Designing a minibinder against a DUF3090 family protein

An arginine on one of the target's helices was the most distinctive residue of the site, a long, charged side chain standing beside the exposed edge of a β-sheet. The target was a DUF3090 family protein from an Acidimicrobiia bacterium, possibly a single domain of it, and the binder was a 91-residue miniprotein.

Target sequence: MNLGNVDAFAAGAVGEPGQRTFLVRVVVNDASYWMLLEKQQVQSLAERCLDLLRTNYPLPPEQPADDIGVPEEVIFRVGQIAVGFGDDEYTFQFAPTDPEVASVEFTATPSQVLGMCYQALDSVGKGRKPCPKCGLPMDGESCVACPKENGHRR

Starting binder sequence: MEDRVPFEIEIPDDDRPVISALRTVSSAEEILAALRRFTRDEAVMEFFERFLERGIPAEFISFRYLYLKIFQDEGKFVAIYAGPRGRRRDR

Backbone model:
């Protein structure tokens, strides 16, 4: 399934502290596609994409991170990822662990990829759980800097 | 010839292989043949065929922390890889 140029590309964690789920979300024409990953796959995706960004050119302009959203239906668990850079675009192939399920291909801009990488590494590398409302790392059970902390607390 | 093998199926578990693994393979055909050891997914293989034919850098990232980076350096295809848990990478 080739989605073409995506409108949004996000990677990170959602869920409760200690029970976070790691996902990639892409958006095309108001349709969202969530793919399930392991924490280490998200880390590897971000690290490898950052390496590509740094190897090819100075880092692109930063843009606000795309929202990981609230997953409605995960289309598959990711088994394999291929990524390449050409013609100022990043092309991704996400292949499911289930060989009976079709893989997904899409393209993203360098700025979309950079935003995904920072978002993903923030979720993985801080060892803290991201706030499901604002995405910032939480300090234990509270989202200290959350602009929306009083609206989502458990 | 041993330093030309792009990867081992049973890959060490530390970060060293991702940085200092095998440096050179001689052709796109050799890289694709080696990639078949990591994946049976035809969409992934076709992806790499397109990018290697154009000489554009591409990376394969598998389940967990197995990955293979393929790029050109001074006109030669280079592959660097790391794999799943197993014996530690020798230093």
């Amino acid at each position: 399934m080739n989605l073409g140029n995506v409108d949004a590309f996000a990677a990170g964690a959602v869920g409760e502290p200690g029970q976070r789920t790691f996902l990639v979300r892409v958006v095309v024409n108001d349709a969202s596609y969530w793919m399930l990953l392991e924490k280490q796959q998200v880390q590897s995706l971000a690290e490898r994409c950052l390496d590509l960004l740094r190897t090819n050119y100075p880092l692109p302009p930063e843009q606000p991170a795309d929202d990981i959203g609230v997953p409605e239906e995960v289309i598959f668990r990711v088994g394999q990822i291929a990524v390449g850079f050409g013609d100022d675009e990043y092309t991704f192939q996400f292949a499911p662990t289930d060989p009976e399920v079709a893989s997904v291909e899409f393209t993203a801009t360098p700025s979309q990829v950079l935003g995904m990488c920072y978002q993903a590494l923030d979720s993985v590398g801080k060892g803290r759980k991201p706030c499901p409302k604002c995405g910032l790392p939480m300090d234990g059970e509270s989202c200290v800097a959350c602009p929306k902390e009083n609206g989502h607390r458990r | 010839m041993e330093d030309r093998v792009p990867f081992e199926i049973e890959i060490p578990d530390d970060d060293r292989p991702v940085i200092s693994a095998l440096r050179t393979v001689s052709s796109a055909e050799e890289i694709l043949a080696a990639l078949r050891r990591f994946t049976r997914d035809e969409a992934v293989m076709e992806f790499f065929e397109r990018f290697l034919e154009r000489g554009i850098p591409a990376e394969f990232i598998s389940f967990r922390y197995l990955y293979l980076k393929i790029f050109q350096d001074e006109g030669k295809f280079v592959a660097i890889y790391a794999g799943p848990r197993g014996r530690r990478r020798d230093r």

All structures and effects on binding described here were computed, and none was measured.

In the starting model, the binder's second strand ran along the target's edge strand, with binder Pro57, Glu59, Ile61 and Phe63 making backbone hydrogen bonds to target Phe85, Val83, Ile81 and Gly79, respectively. The binder's second helix laid Phe47 and Phe51 across the sheet, while its Glu59, Ile61 and Tyr67 surrounded that arginine, Arg48. Each candidate was made from the parent sequence, the best design up to that point, and compared with it.

The first candidate combined phenylalanine 38 to tyrosine, isoleucine 56 to tryptophan, serine 62 to asparagine and arginine 64 to tyrosine. Introducing these into the binder decreased its predicted affinity. Of the original residues, only Ile56 had made substantial contact, against target Phe85 and Gly86. Tryptophan may have been too bulky there, but the complex could not be modelled reliably, and no mutation could be singled out.

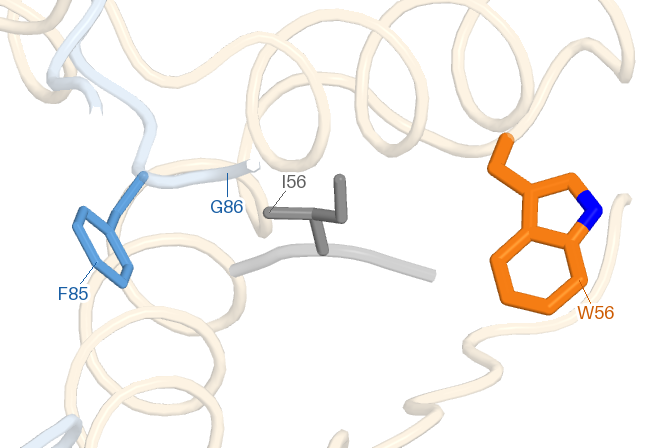
Isoleucine 56 to tryptophan, overlaid on the parent's pose near target Phe85 and Gly86, with the old side chain gray, the new one orange and target residues blue. Throughout, dashed lines are the polar contacts of just the one model drawn; the discussion ignores those that don't recur across predictions.

When the binder took on phenylalanine 60 to valine alone, its predicted engagement with the target was impaired. The ring had rested against target Gln80, and without it the binder found no convincing placement. Valine suits a strand, so the lost bulk seemed the likelier cause in this particular background.

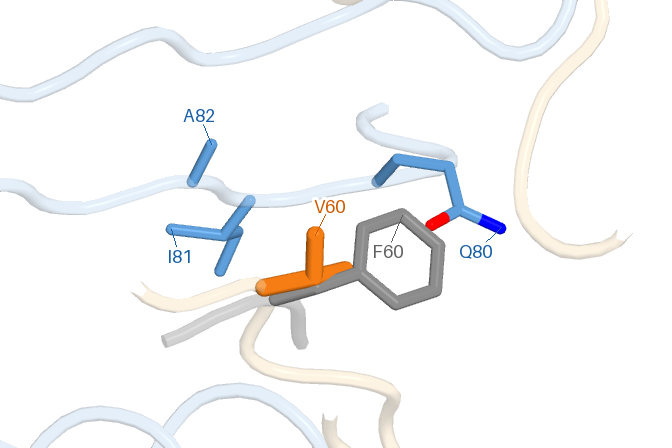
Phenylalanine 60 to valine, with target Gln80, Ile81 and Ala82.

Arginine 40 to glutamate gave no real shift in predicted binding. Neither side chain at this binder loop position kept in touch with the target, which probably explained why a full charge reversal passed unnoticed. The parent was retained.

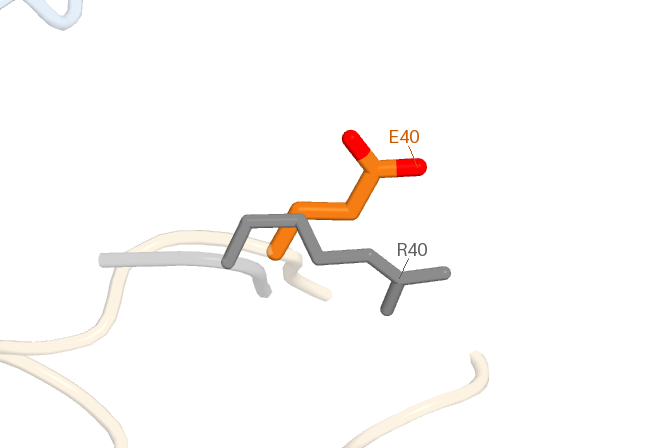
Arginine 40 to glutamate, with no target residue near enough to draw.

Alanine 43 to leucine, glutamate 59 to aspartate and phenylalanine 63 to glycine together seemed to leave predicted affinity lower. Binder Ala43 had sat against target Gln93, Glu59 against Arg48 and Leu52, and Phe63 against Glu38 and Gln41. The new arrangement was uncertain. Aspartate and glycine are both poor strand formers, so the pairing with the target may have frayed, although crowding by the leucine was also possible.

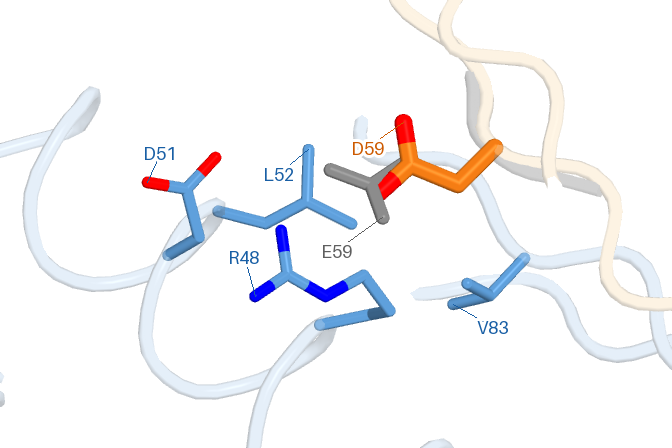
Glutamate 59 to aspartate, with target Arg48, Asp51, Leu52 and Val83.

The set of valine 18 to threonine, isoleucine 56 to glutamate and proline 57 to valine outperformed the parent in the prediction. Binder position 18 stayed away from the target. Val57 kept the backbone bond to target Phe85 and added contact with Leu52, and binder Phe51 now reached Phe85 too, though Ala43 lost touch with Gln93. Glu56 retained only the Gly86 contact and lay near the similarly charged target Asp87. I would guess that the strand-friendly valine helped most, but it was never tested alone. All three mutations passed into the new parent sequence.

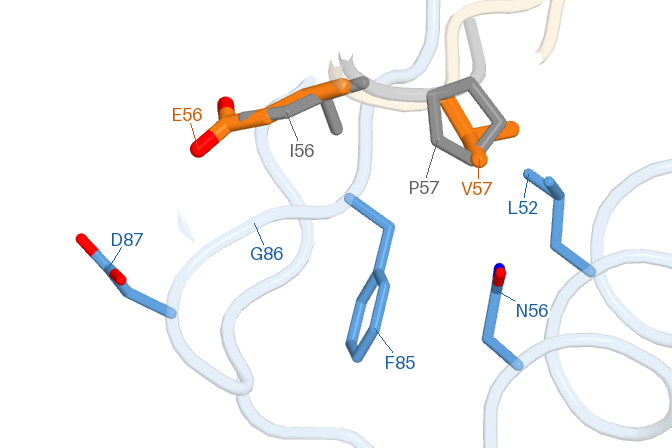
Proline 57 to valine and isoleucine 56 to glutamate, with target Leu52, Phe85, Gly86 and Asp87.

Introducing aspartate 14 to proline, phenylalanine 38 to alanine, valine 44 to arginine and glutamate 56 to lysine reduced the computed affinity, and no dependable model of the complex emerged. Lysine might have complemented target Asp87. However, binder Val44 had only grazed target Gln80, Gln93 and Ala95, and arginine may not have fitted among them. Binder Phe38, whose backbone bonded to Gln80, also lost a ring that could have supported the fold.

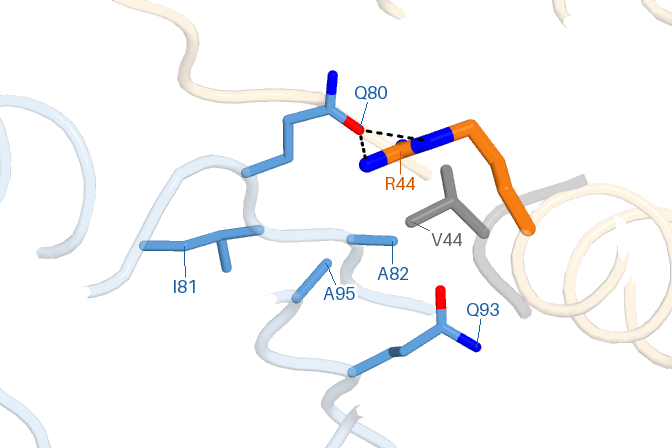
Valine 44 to arginine, with target Gln80, Gln93 and Ala95.

With glutamate 59 to alanine, the binder's engagement was predicted to be preserved. The glutamate had formed a salt bridge with target Arg48 and touched Leu52, but also lay near the negative Asp51. Alanine gave up all of this and kept the backbone bond to Val83. Elsewhere, binder Phe63 gained contact with target Gln41 and Tyr65 lost it with Gln40. Attraction and repulsion may have roughly cancelled, leaving the backbone as the useful part. The parent kept its glutamate.

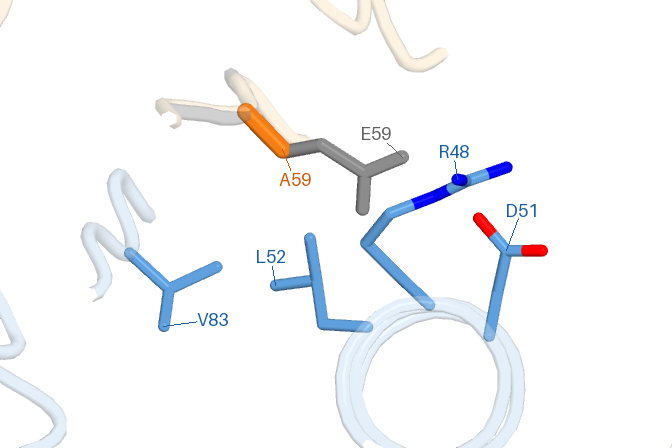
Glutamate 59 to alanine, with target Arg48, Asp51, Leu52 and Val83.

Aspartate 15 to glutamate, phenylalanine 48 to arginine and glutamate 59 to serine brought a steep decline in predicted binding, with no trustworthy placement. Binder position 15 had been off the interface, and position 59 had just tolerated a small residue. Suspicion therefore fell on binder Phe48, where a charge replaced a hydrophobic ring lying against target Ala82, though this was not isolated.

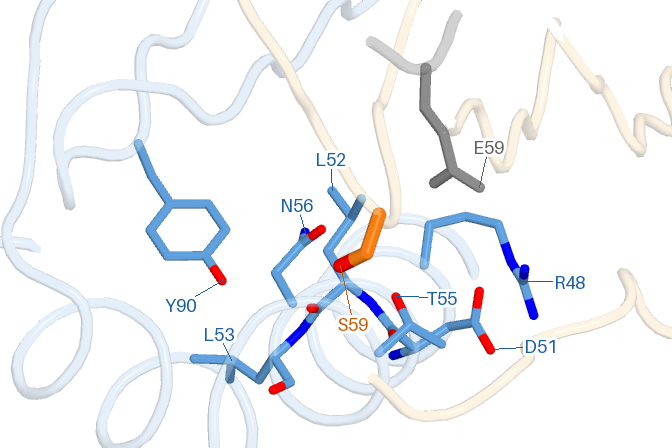
Glutamate 59 to serine, overlaid on the parent's pose near target Arg48, Asp51 and Leu52.

Aspartate 41 to serine appeared to leave predicted affinity higher. In this binder loop, the aspartate had leaned on target Ala95 and hydrogen-bonded to Ser103, whereas serine only brushed Gln80 and Ala95. Binder Ala43 regained its contact with Gln93. Perhaps a small, uncharged residue let the neighbouring helix settle onto the sheet, and that was worth more than the hydrogen bond. Ser41 joined the parent sequence.

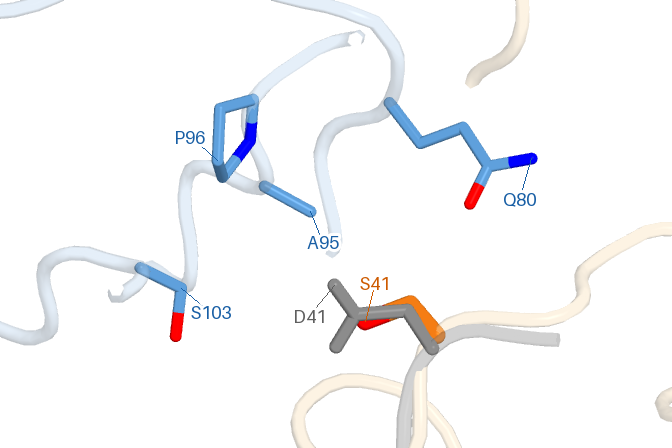
Aspartate 41 to serine, with target Gln80, Ala95, Pro96 and Ser103.

The candidate carrying only alanine 58 to aspartate fell far short of the parent in predicted binding. The alanine had made just glancing contact with target Val83 and Gly84, yet the variant could not be docked with any certainty. Position 58 lay within the binder's pairing strand, where a carboxylate would probably be shielded from water with no positive partner. A light contact evidently did not guarantee freedom to substitute.

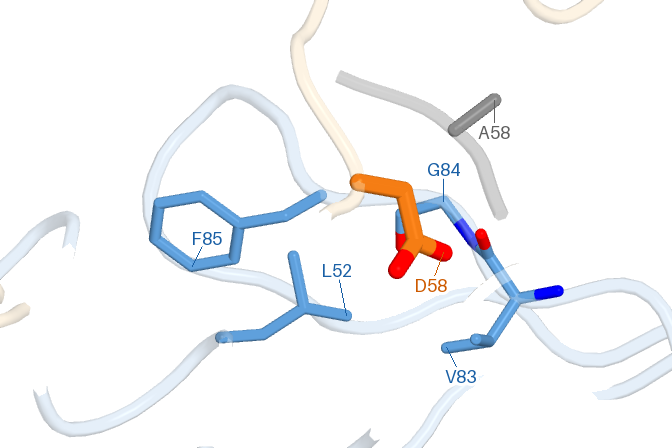
Alanine 58 to aspartate, overlaid on the parent's pose near target Val83, Gly84 and Phe85.

Introducing phenylalanine 47 to isoleucine, arginine 50 to tyrosine, alanine 58 to aspartate and isoleucine 61 to glutamate sharply decreased predicted affinity and left the complex undefined. Binder Phe47 had covered the sheet around target Ala82, Gly84, Thr91 and Gln93, Arg50 had paired with Glu105, and Ile61 had nestled against Leu45, Arg48 and Ile81. These looked like costly residues to change, but Asp58 alone had already produced a large loss, so little could be learned about the others.

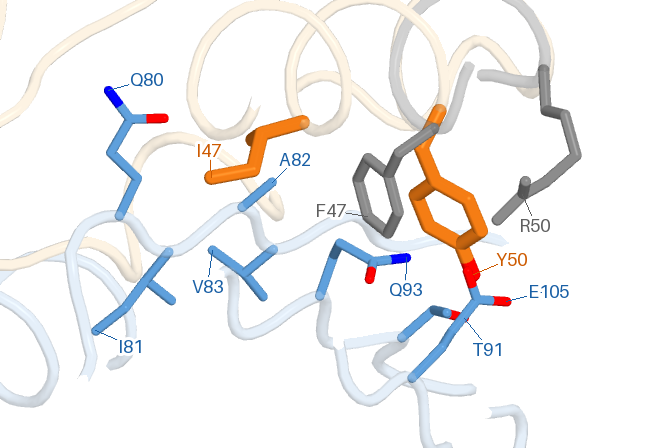
Phenylalanine 47 to isoleucine and arginine 50 to tyrosine, overlaid on the parent's pose near target Ala82, Thr91, Gln93 and Glu105.

When the binder took on threonine 39 to aspartate, serine 41 to leucine and tyrosine 67 to serine, its modelled engagement was severely impaired. Binder Thr39 had hydrogen-bonded to target Gln80, Ser41 had sat lightly nearby, and Tyr67 had lain against Arg48. With no credible structure for the variant, this candidate alone could not apportion the loss.

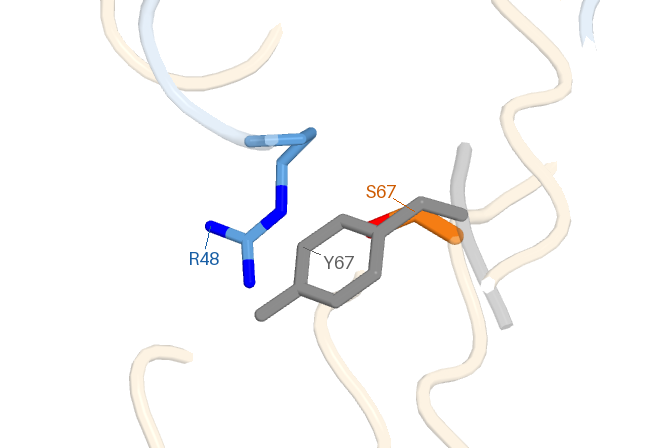
Tyrosine 67 to serine, with target Arg48.

Tyrosine 67 to serine by itself produced no appreciable shift in predicted binding. Serine scarcely reached target Arg48, and binder Glu59 lost contact with Leu52. An aromatic ring against an arginine is often favorable, but this one appeared dispensable. The parent stayed as it was.

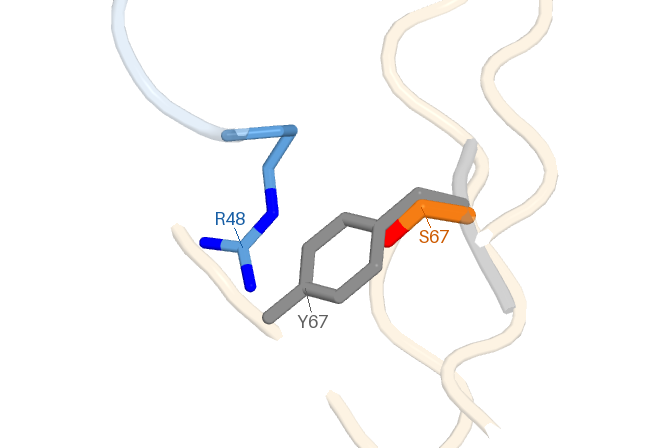
Tyrosine 67 to serine as a single mutation, with target Arg48.

Serine 41 to leucine, also alone, seemed to leave computed affinity lower. Leucine reached target Gln80 and Pro99, and the backbone of binder Ala43 and Val44 bonded to Gln93. In exchange, binder Phe38 lost its backbone bond to Gln80, Ala43 its snug fit against Gln93, and Phe47 its contact with Phe92. Since serine had beaten both aspartate and leucine, small size probably mattered here. The larger loss in the earlier triple mutant pointed to Asp39 or to the mutations acting jointly.

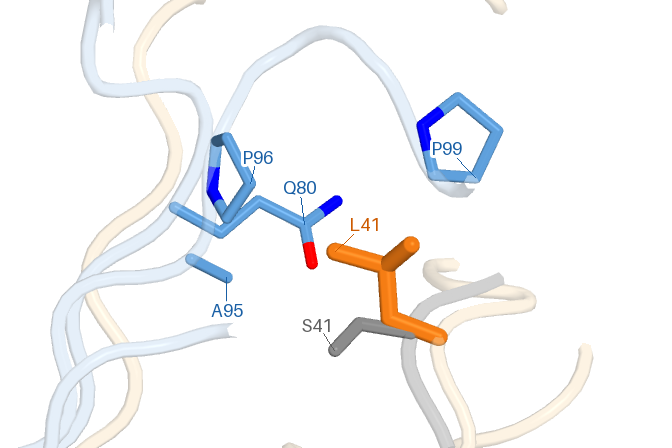
Serine 41 to leucine, with target Gln80, Ala95, Pro96 and Pro99.

The combination of threonine 39 to histidine, glutamate 56 to histidine, valine 57 to glutamate and tyrosine 65 to asparagine badly underperformed the parent in the prediction, and its position on the target was unresolved. It altered the binder side chains at 39 and 65 that had hydrogen-bonded to target Gln80 and Gln40. It also put a charge at position 57, beside hydrophobic target Phe85 and Leu52, which may have unsettled that end of the strand pairing.

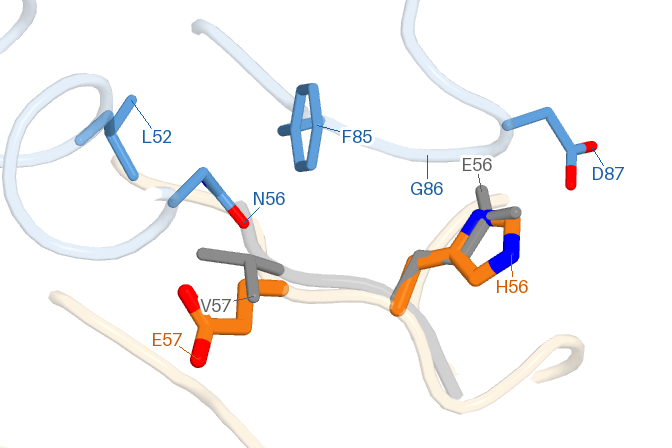
Valine 57 to glutamate and glutamate 56 to histidine, with target Leu52, Phe85, Gly86 and Asp87.

Introducing threonine 39 to leucine, phenylalanine 47 to tyrosine and alanine 58 to tyrosine greatly decreased predicted affinity, again without a reliable complex. Leucine had no hydroxyl to offer target Gln80, tyrosine at 47 added a polar group where the binder pressed on the sheet, and tyrosine at 58 demanded far more room beside target Val83 and Gly84. Any of these could have been responsible.

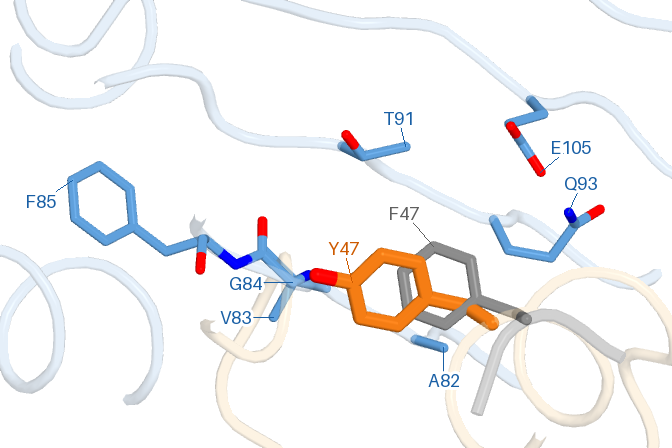
Phenylalanine 47 to tyrosine, overlaid on the parent's pose near target Ala82, Gly84, Thr91 and Gln93.

When the binder took on phenylalanine 60 to valine, phenylalanine 63 to proline, tyrosine 65 to glycine and lysine 69 to arginine, its predicted engagement was greatly enhanced. Val60 still met target Gln80, and Pro63 lay against Gln41 and Gly79. Gly65 gave up Gln40 and only skimmed Ser44. Arg69 kept the salt bridge to target Asp51, despite the nearby Arg48, and added contact with Leu52. Elsewhere, binder Val44 gained a backbone bond to Gln93 and Val57 touched Phe85, while Ala43 and Phe48 drew back from Gln93 and Ala82, and Glu59 no longer sat near Asp51.

Shedding bulky rings and stiffening the loop may have let the strand seat better, but no mutation could claim the credit. Val60 had been unfavorable alone in the starting design, so its effect apparently depended on context. All four were carried forward.

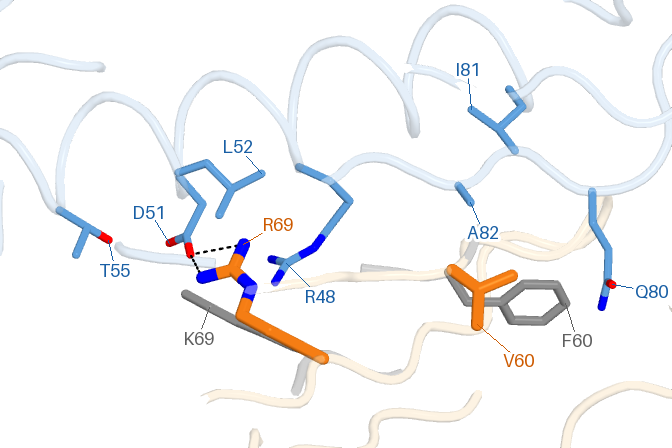
Lysine 69 to arginine and phenylalanine 60 to valine, with target Arg48, Asp51, Leu52 and Gln80.

This last candidate was the best overall, with a confidently modelled interface and predicted binding far better than at the start. It had acquired Thr18, Ser41, Glu56, Val57, Val60, Pro63, Gly65 and Arg69.

Final binder sequence: MEDRVPFEIEIPDDDRPTISALRTVSSAEEILAALRRFTRSEAVMEFFERFLERGEVAEVISPRGLYLRIFQDEGKFVAIYAGPRGRRRDR

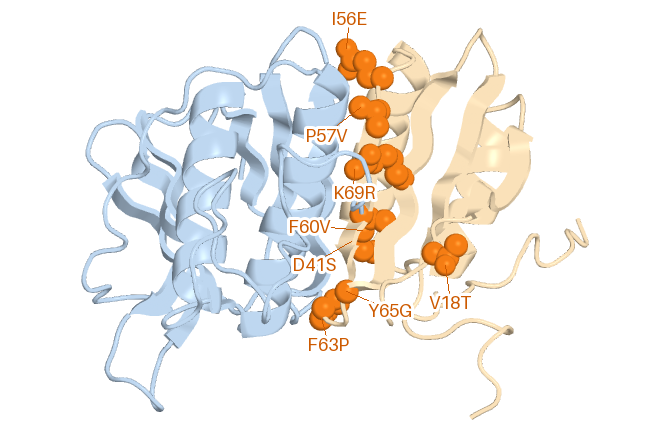
The final complex, with the target pale blue, the binder pale orange and side chains that differ from the start as orange spheres.

The predictions favored a binder that extended the target's sheet, with backbone bonds from positions 57, 59 and 61 to target Phe85, Val83 and Ile81. The best design had branched hydrophobic residues at 57, 60 and 61, alanine at 58, and a compact proline and glycine at 63 and 65. Its helix laid Phe47 and Phe51 over the sheet around target Gly84 and Thr91, with Arg50 and Arg69 meeting target Glu105 and Asp51 and Thr39 bonding to Gln80, although none of these was tested in isolation. Position 41 did best with a small, neutral side chain, while the side chains at 59 and 67, which flanked target Arg48, were individually dispensable. The clearest things to avoid were aspartate at 58 and bulk at 41 and, more tentatively, new charges at binder positions 44, 48, 57 and 61.